The starting design was a 65-residue helical minibinder that found no dependable seat on its target, peptidoglycan-recognition protein LB from Drosophila melanogaster. All structures and binding outcomes described here were computed, and none was measured in an experiment.

Target sequence: QHMQQANLGDGVATARLLSRSDWGARLPKSVEHFQGPAPYVIIHHSYMPAVCYSTPDCMKSMRDMQDFHQLERGWNDIGYSFGIGGDGMIYTGRGFNVIGAHAPKYNDKSVGIVLIGDWRTELPPKQMLDAAKNLIAFGVFKGYIDPAYKLLGHRQVRDTECPGGRLFAEISSWPHFTHINDTEGVSSTTAPVVPHVHPQAAAPQKPHQSPPAAPKV

Starting binder sequence: MSKIERALFQLAEAINHGDSKDKKEKELAKQLVKGVTEKEFYEYLKENNKDLSFFEYYKKLKKKL

Structure prediction before any mutation:
């Protein structure tokens, strides 16, 4: 008979999900929901704050990001759905099914996950990568994330180095990673079809303005 | 948040956009560093154990003002 223990295959047994009250979050100014399940998961790095390796330090990093987003940028709340600390813990930001402020055009249909740190040249420690994968699996299992979700890095939907080149290379090998045709802003298929450059209209993207979801710390 | 902290967070945003296509982030970074002297920024980074590479980027932006 199998051991069906805490180290099981659903990947959640070693990761811990910390609530907003656990890290001392301020109340959001307002909460706006979207109808799930989310069709996108978007990976970010914070760049600043730098990676934290103790739970007290990671709680402080979450508070610092929330302070900057909420108090300095005037946003409703920390922009991300969840944060991942170098302690291997998952920190609830806005949570599932709440409209984010991390990726313009995607905030109302995605889960934004920030891996705290600068991942341009270094790979996040294994416990952070595992926590991110476990969170996604949990979201799919609970129906918060569409089983056919598309995994993206922030740089694919905004002009930024986020989530950092090294982390981006890593997530490019993960299940559901999706290539996007930058000239039209649509996801490319995973089939290696030679993308054609479509004559993009110079049509400006309408700023429709919801509060701009400037995507990161 | 102090003017130096605002400059630091905004510098981080500008650096994260590395290829400089986000004109608004760069302009905001320039405006925020304009209000902070070289000495103030360096002493802040040192006293708060911040990465001194921010100082090199600060100088680069300040030089262009």
């Amino acid at each position: 008979q199998h051991m069906q223990q805490a180290n099981l295959g659903d990947g959640v047994a070693t990761a811990r999900l910390l609530s907003r009250s656990d890290w001392g979050a301020r109340l959001p100014k307002s909460v706006e929901h979207f109808q799930g399940p989310a069709p996108y998961v978007i990976i970010h790095h914070s760049y600043m704050p730098a990676v934290c390796y103790s739970t007290p330090d990671c709680m402080k990093s979450m508070r610092d990001m929330q302070d900057f987003h909420q108090l300095e940028r005037g946003w409703n709340d920390i922009g991300y759905s969840f944060g991942i600390g170098g302690d291997g813990m998952i920190y609830t930001g806005r949570g599932f099914n709440v409209i984010g402020a991390h990726a313009p055009k995607y905030n109302d249909k995605s889960v934004g996950i920030v891996l705290i740190g600068d991942w341009r040249t270094e790979l996040p420690p294994k416990q952070m990568l595992d926590a991110a994968k476990n969170l996604i699996a949990f979201g799919v299992f609970k129906g918060y994330i569409d089983p056919a979700y598309k995994l993206l890095g922030h740089r694919q939907v905004r002009d930024t180095e986020c989530p950092g080149g090294r982390l981006f290379a890593e997530i490019s090998s993960w299940p559901h990673f999706t290539h996007i045709n930058d000239t039209e802003g649509v996801s490319s298929t995973t089939a290696p079809v030679v993308p054609h450059v479509h004559p993009q209209a110079a049509a400006p993207q309408k700023p429709h303005q919801s509060p701009p979801a400037a995507p990161k710390v | 948040m102090s003017k130096i902290e605002r400059a630091l967070f905004q510098l981080a945003e500008a650096i994260n956009h590395g290829d400089s296509k986000d004109k608004k982030e760069k302009e905001l970074a320039k405006q925020l560093v304009k209000g902070v002297t070289e000495k103030e920024f360096y002493e802040y980074l040192k006293e708060n154990n911040k990465d001194l590479s921010f100082f090199e980027y600060y100088k680069k932006l300040k030089k262009k003002l």

Each variant was made from, and compared with, the best design up to that point, called the reference. Swaps always denote binder residues.

The Q10A, H17E, E25I variant was predicted to bind the target better than the start. The binder now took a defined position, with Ala10 in helix 1 against target Phe68, and Ile25 in helix 2 against target Phe68 and Arg73. Glu17, in helix 1, formed a salt bridge with target Arg158. Nonpolar side chains plausibly suited the phenylalanine ring better than glutamine and glutamate had, although no swap was tested alone. This variant became the reference.

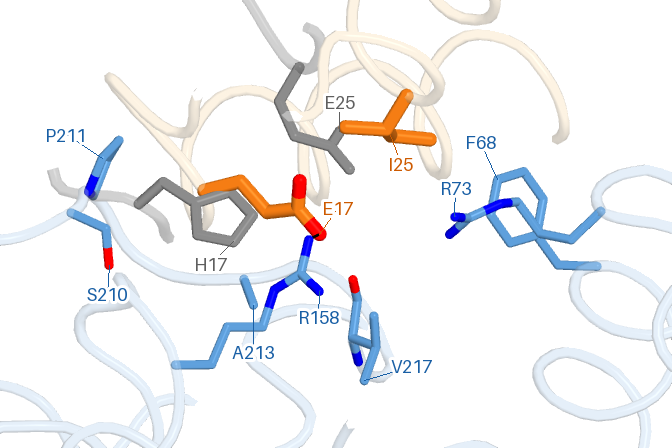
H17E and E25I near target Phe68, Arg73 and Arg158, with old side chains in gray, new ones in orange and target residues in blue. Dashes in these pictures mark polar contacts in a single prediction; the text follows the consensus of the predictions, so the two can differ.

With A10G, E17H and D19S, modelled engagement with the target faded sharply, and the binder could no longer be placed reliably. In the reference, Ala10 had lain against target Phe68, Glu17 had paired with target Arg158, and the loop residue Asp19 had only grazed target Asp159. Glycine removes a packing methyl group and tends to destabilize helices, which may have contributed, but the three effects could not be separated.

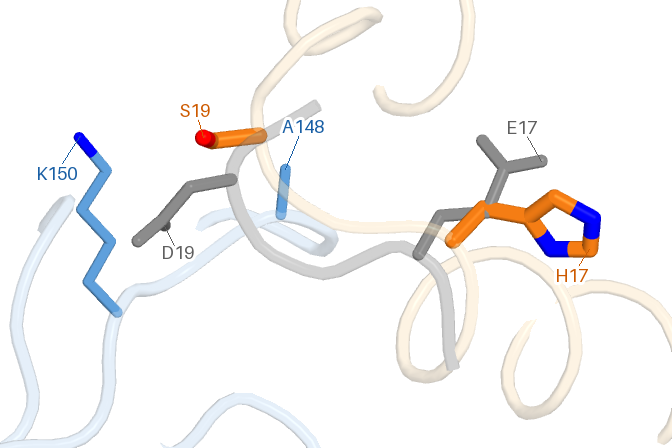
E17H and D19S, with the old binder overlaid on the new pose and target Ala148 and Lys150 drawn.

Under N16H, the predicted interface became weaker. Asn16, in helix 1, had rested on target Tyr47. In a shifted pose, histidine instead hydrogen-bonded to target Thr160 and met His196, Val197 and His198 in the target's proline-rich C-terminal tail. Binder Ala12 and Ile15 also lost their contacts with Tyr47. Giving up that aromatic surface for a probably flexible tail appeared to be a poor exchange.

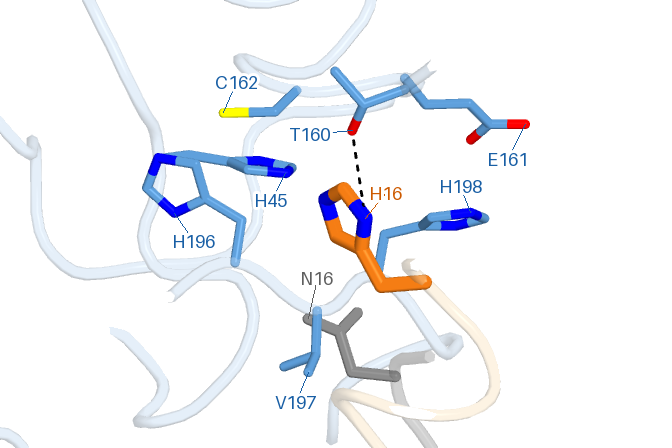
N16H with target His45, Thr160, Glu161 and His196 to His198.

The I15L variant was expected to bind about as well as the reference. Ile15, in helix 1, had packed against target Tyr47, whereas leucine met Pro215 in the target's tail as the binder moved. Binder Met1 gained target Asp67, and binder Glu13 reached two more tail prolines. These rearrangements around a similarly sized hydrophobic side chain brought no net benefit, and the swap was not kept.

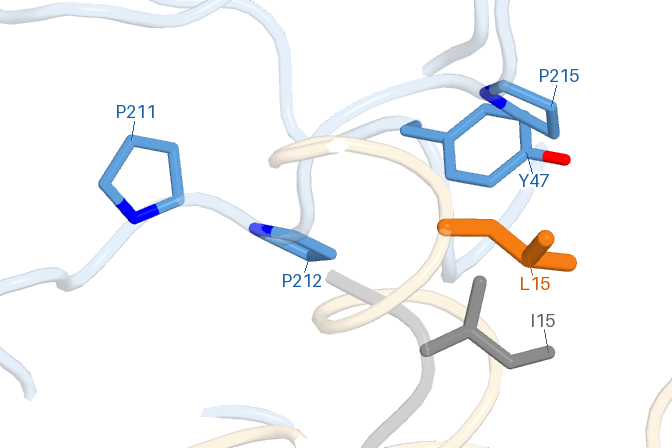
I15L with target Tyr47, Pro211, Pro212 and Pro215.

The I15Y variant's computed engagement remained steady. Tyrosine preserved the packing against target Tyr47 and added a hydrogen bond to target Arg120. The accompanying shift gave binder Ser20 hydrogen bonds to target Asp159, but separated binder Phe9 from target Met65 and binder Ala12 from Tyr47. Gains and losses may have cancelled, and Ile15 stayed.

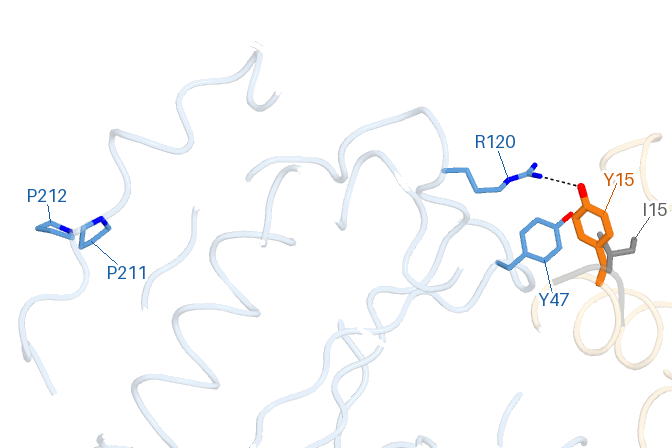
I15Y with target Tyr47 and Arg120.

Under G18M, L28H and F54Y, the modelled interface became weaker and the binder's placement uncertain. Gly18, in a loop, had made no lasting target contact, while Leu28 in helix 2 had leaned on target Glu72 and Phe54 in helix 4 on target Tyr47. Making two packing residues more polar could have been costly, as could losing glycine's backbone freedom in the loop. The reference was unchanged.

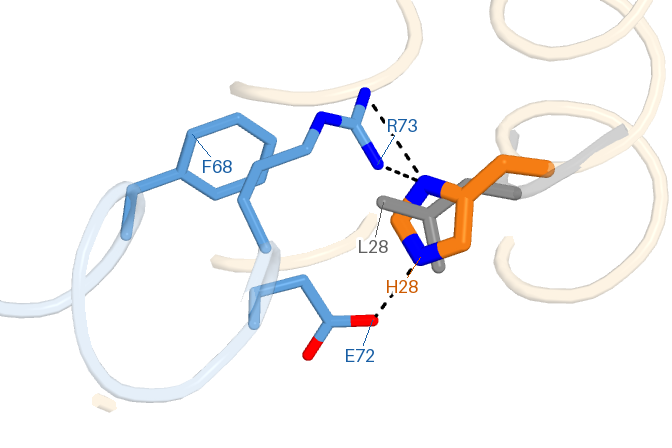
L28H with target Phe68, Glu72 and Arg73.

The M1N, F9R, L28R variant was predicted to bind far worse, with no trustworthy pose. Phe9, in helix 1, had nestled among target Met48, Pro49, Asp64, Met65 and Phe68. The N-terminal Met1 had touched target Asp64, and Leu28 target Glu72. All three hydrophobic side chains became polar or charged. Arginine in the largely nonpolar site of Phe9 seemed the likeliest liability, despite the acidic residues nearby, but its effect was not isolated.

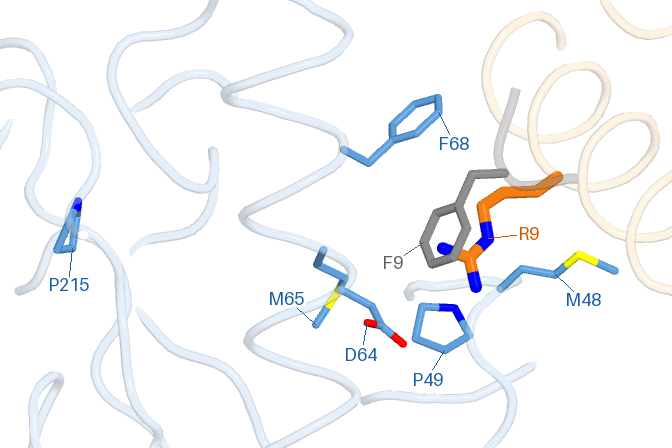
F9R with target Met48, Pro49, Asp64, Met65 and Phe68.

With E13Y, N16S and E17H, predicted engagement fell steeply, and no clear binding position emerged. These helix 1 swaps removed two acidic partners for the target's arginines: Glu13 had paired with Arg73 while lying on target Phe68, and Glu17 had paired with Arg158. Serine also offered less reach than Asn16, which had contacted target Tyr47. The loss could not be assigned to any one swap.

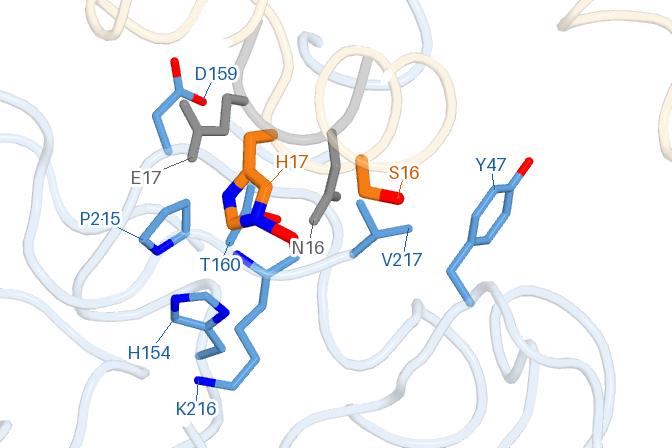
E17H and N16S, with the old binder overlaid on the new pose, near target Tyr47, His154, Asp159 and Thr160.

Under M1V and N16T, the computed interface became much weaker, leaving the binder without a settled position. Met1 had packed against target Asp64, and Asn16 against target Tyr47. Both replacements branch close to the backbone, so valine may have lacked methionine's reach, and threonine may have fitted poorly where the asparagine amide had sat. Neither was carried forward.

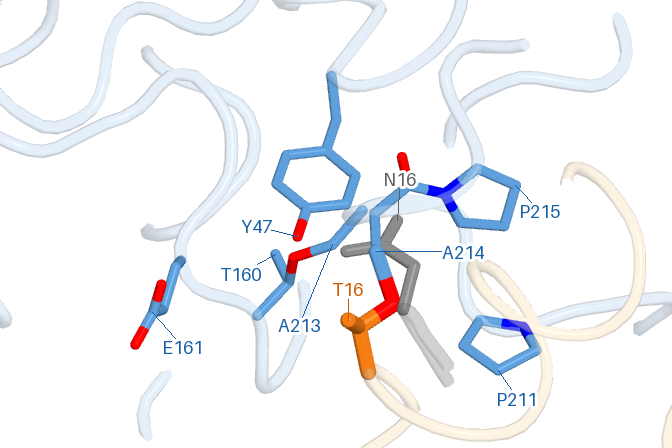
N16T with target Tyr47, Thr160 and Glu161.

The A14V, E17H variant bound the target better in the prediction. Position 14, in helix 1, made no consistent target contact as either alanine or valine. His17 gave up the salt bridge to target Arg158 and instead packed against and hydrogen-bonded to target Thr160, in a shifted pose. That salt bridge was therefore dispensable here, suggesting that the earlier losses involving E17H depended on the accompanying swaps. Valine might have acted within the binder, but neither swap could be credited alone. Both entered the new reference.

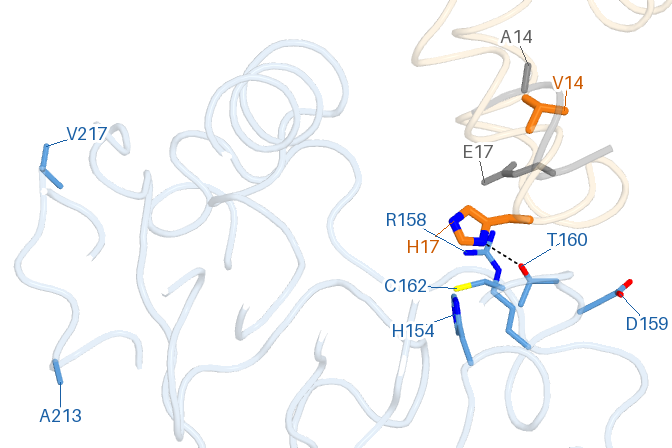
E17H and A14V with target His154, Arg158, Asp159 and Thr160.

The N16H, K21H variant's modelled engagement dropped greatly. In the new reference, Asn16 had hydrogen-bonded to target His45, packed against target Tyr47 and made backbone hydrogen bonds to target Thr160 and Glu161. His16 kept Tyr47 and Thr160, but lost the His45 bond and the backbone pairing with Glu161, bonding to that residue differently. Loop position 21, previously free, gained a hydrogen bond to target Arg158, while binder Arg6, Phe9 and Ala12 each lost packing. As with N16H alone, the bulkier ring may have displaced helix 1.

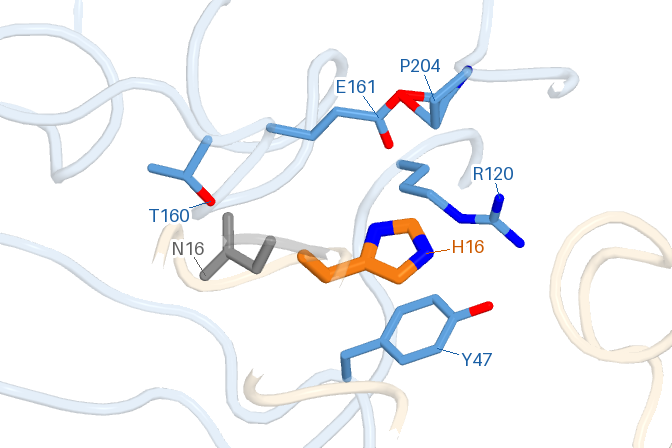
N16H, with the old binder overlaid on the new pose, near target Tyr47, Thr160 and Glu161.

Under A12V and K21S, the predicted interface became far weaker and the pose unreliable. Ala12, in helix 1, had sat against target Tyr47 and Met48, whereas Lys21 had held no steady target contact. A plausible reading was that valine's extra methyl groups did not fit where the helix ran close to the target, although a contribution from serine could not be excluded.

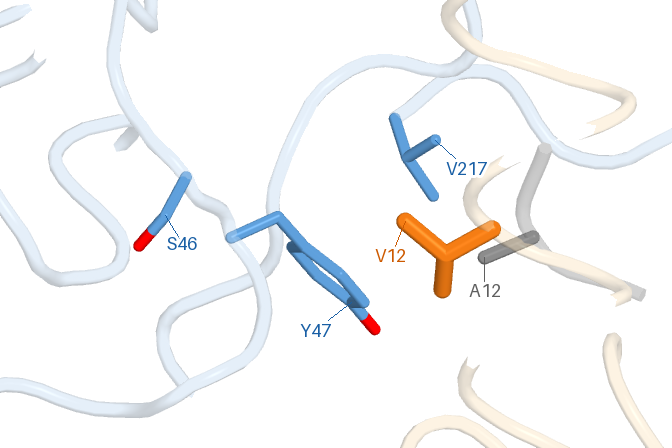
A12V, with the old binder overlaid on the new pose, near target Ser46 and Tyr47.

The S20P variant was computed to bind about equally well. Ser20 had no regular partner on the target, and proline merely brushed target Asp159. The pose adjusted, bringing binder Met1 onto target Asp67 and Phe68. This loop position seemed to accept a more rigid residue without profiting from it, and serine was retained.

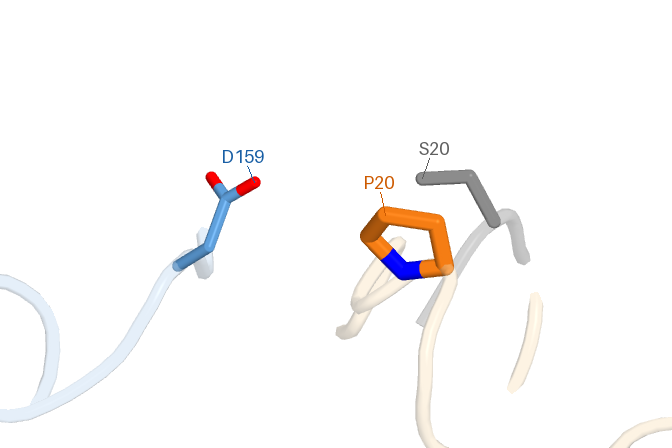
S20P, with the old binder overlaid on the new pose, near target Asp159.

The K50I variant's predicted engagement intensified. Both lysine and isoleucine at this loop position only skimmed target Met48, so direct contacts did not explain the gain. The pose shifted, however, and binder Glu5 formed a salt bridge with target Lys60 while binder Met1 gained target Asp67 and Phe68. Those Met1 contacts had also appeared with S20P, to no advantage. An uncharged side chain near Met48 may have helped the binder settle. This variant became the reference.

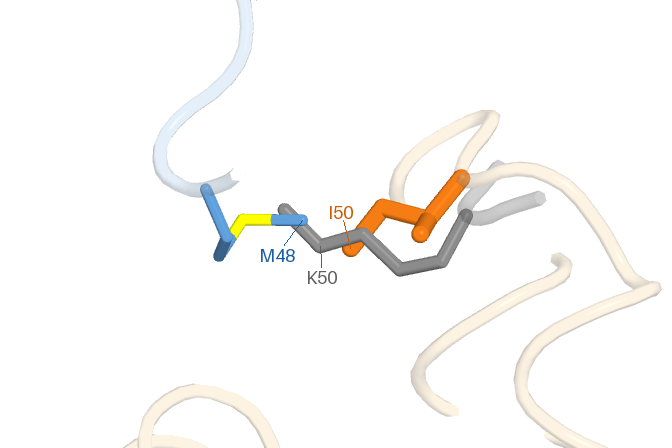
K50I with target Met48.

Under E13Y, the modelled interface became weaker. Glu13 had combined packing against target Phe68 with a salt bridge to target Arg73. Tyrosine touched both, hydrogen-bonded to Arg73 and reached Pro199 to Ala201 in the target's tail, but could not supply the negative charge. As the binder moved, its Phe9 lost target Met65 and its Asn16 lost the backbone bond to target Glu161. The added tail contacts apparently did not compensate.

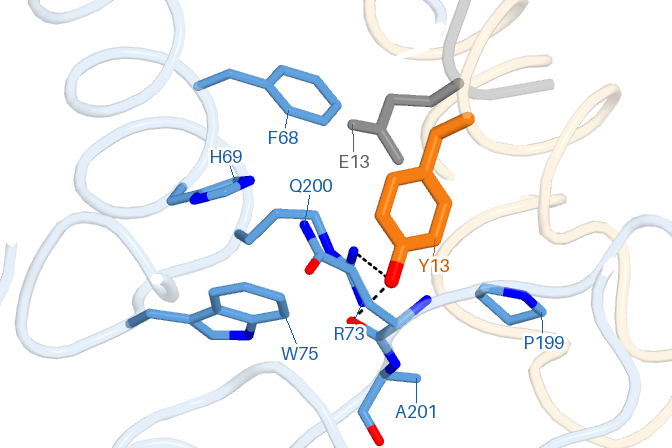
E13Y with target Phe68, Arg73, Pro199, Gln200 and Ala201.

The E13T variant was expected to bind worse than the reference. The short, neutral threonine scarcely reached target Phe68 and Arg73, and the salt bridge disappeared. Binder His17, Ser20 and Lys21 picked up contacts with the target's tail without recovering the loss. Together, the two single swaps suggested that position 13 benefited from glutamate's combination of length and charge.

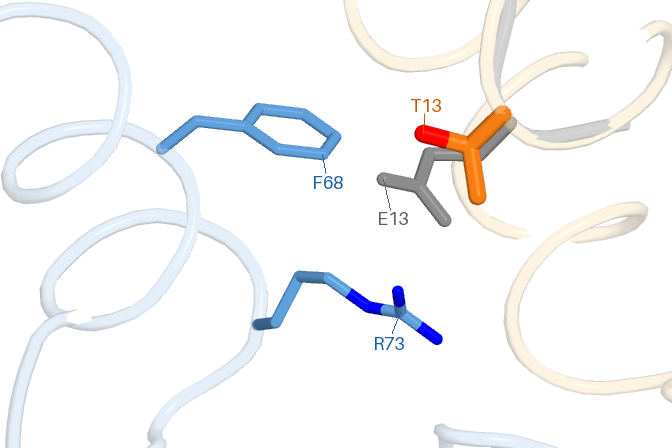
E13T, with the old binder overlaid on the new pose, near target Phe68 and Arg73.

With I15L, now made on the current reference, computed engagement held steady. Leucine touched target Tyr47 more lightly than isoleucine had, while binder Phe9 and Glu13 gained contacts with the target's terminal Val217. As before, position 15 seemed tolerant of different large, mostly nonpolar side chains. The swap was not adopted.

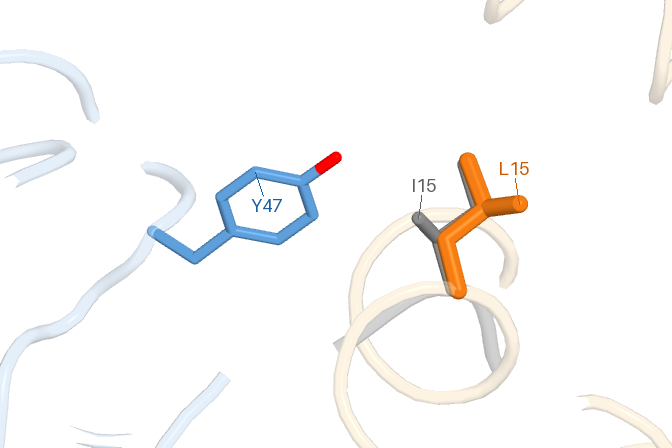
I15L with target Tyr47.

Under F9T and A10Y, the predicted interface became much weaker, and the binder took a different pose. Thr9 retained only target Phe68, losing the contacts that phenylalanine had made with target Met48, Pro49, Asp64 and Met65. Tyr10 kept alanine's contact with Phe68 and added target Arg73. An aromatic ring one position along apparently could not stand in for Phe9, and its bulk may itself have pushed the helix aside.

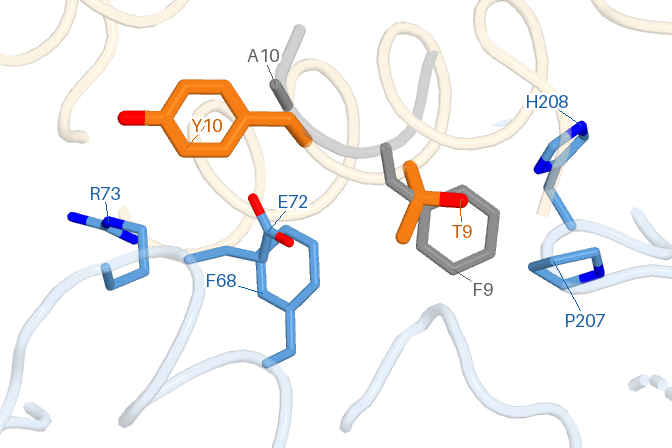
F9T and A10Y, with the old binder overlaid on the new pose, near target Phe68, Glu72 and Arg73.

The best design overall was the K50I variant, which differed from the start by Q10A, A14V, E25I and K50I, position 17 having returned to histidine. It was predicted to bind far better than the start, with moderate confidence in the modelled interface.

Final binder sequence: MSKIERALFALAEVINHGDSKDKKIKELAKQLVKGVTEKEFYEYLKENNIDLSFFEYYKKLKKKL

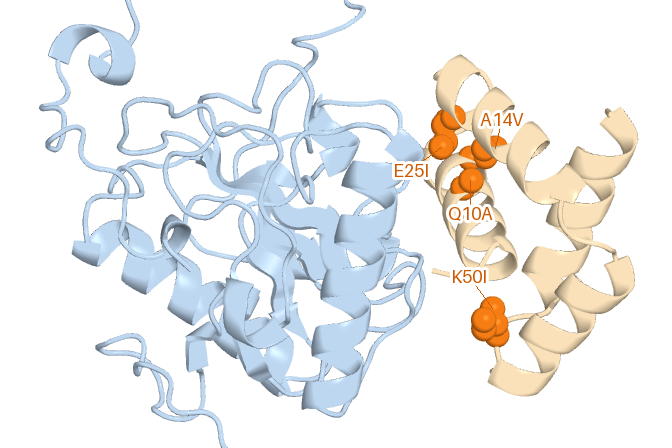
The whole final complex, with the target in pale blue, the binder in pale orange and side chains that differ from the start as orange spheres.

The predictions favored a binder whose first helix covered two nonpolar patches on the target. Around target Phe68, they favored a large aromatic residue at binder position 9, reaching across to target Met48 and Met65, with a small Ala10 beside it and hydrophobic support from binder Met1, Ile25 and Leu28. Target Tyr47 and Met48 were covered by binder Leu8, a small Ala12, Phe54 and a tolerant position 15, with isoleucine preferred to lysine at nearby position 50.

Around this packing, the favored polar residues were binder Asn16, bonded to target His45, Thr160 and Glu161, and binder Glu13, paired with target Arg73. Binder His17 bonded to target Thr160. Further salt bridges, whose individual worth was untested, joined binder Glu5, Arg6 and Lys21 to target Lys60, Glu72 and Asp159, respectively, and binder Asp22 to target Arg73 and Arg158.

Single swaps argued against histidine at position 16 and against tyrosine or threonine at position 13. With less certainty, combined swaps argued against other replacements of Asn16, polar residues at positions 9 and 28, glycine or tyrosine at position 10, and added bulk at position 12. New contacts with the target's tail were no sign of improvement, and the predictions favored keeping helix 1 seated across target Tyr47, Met48 and Phe68.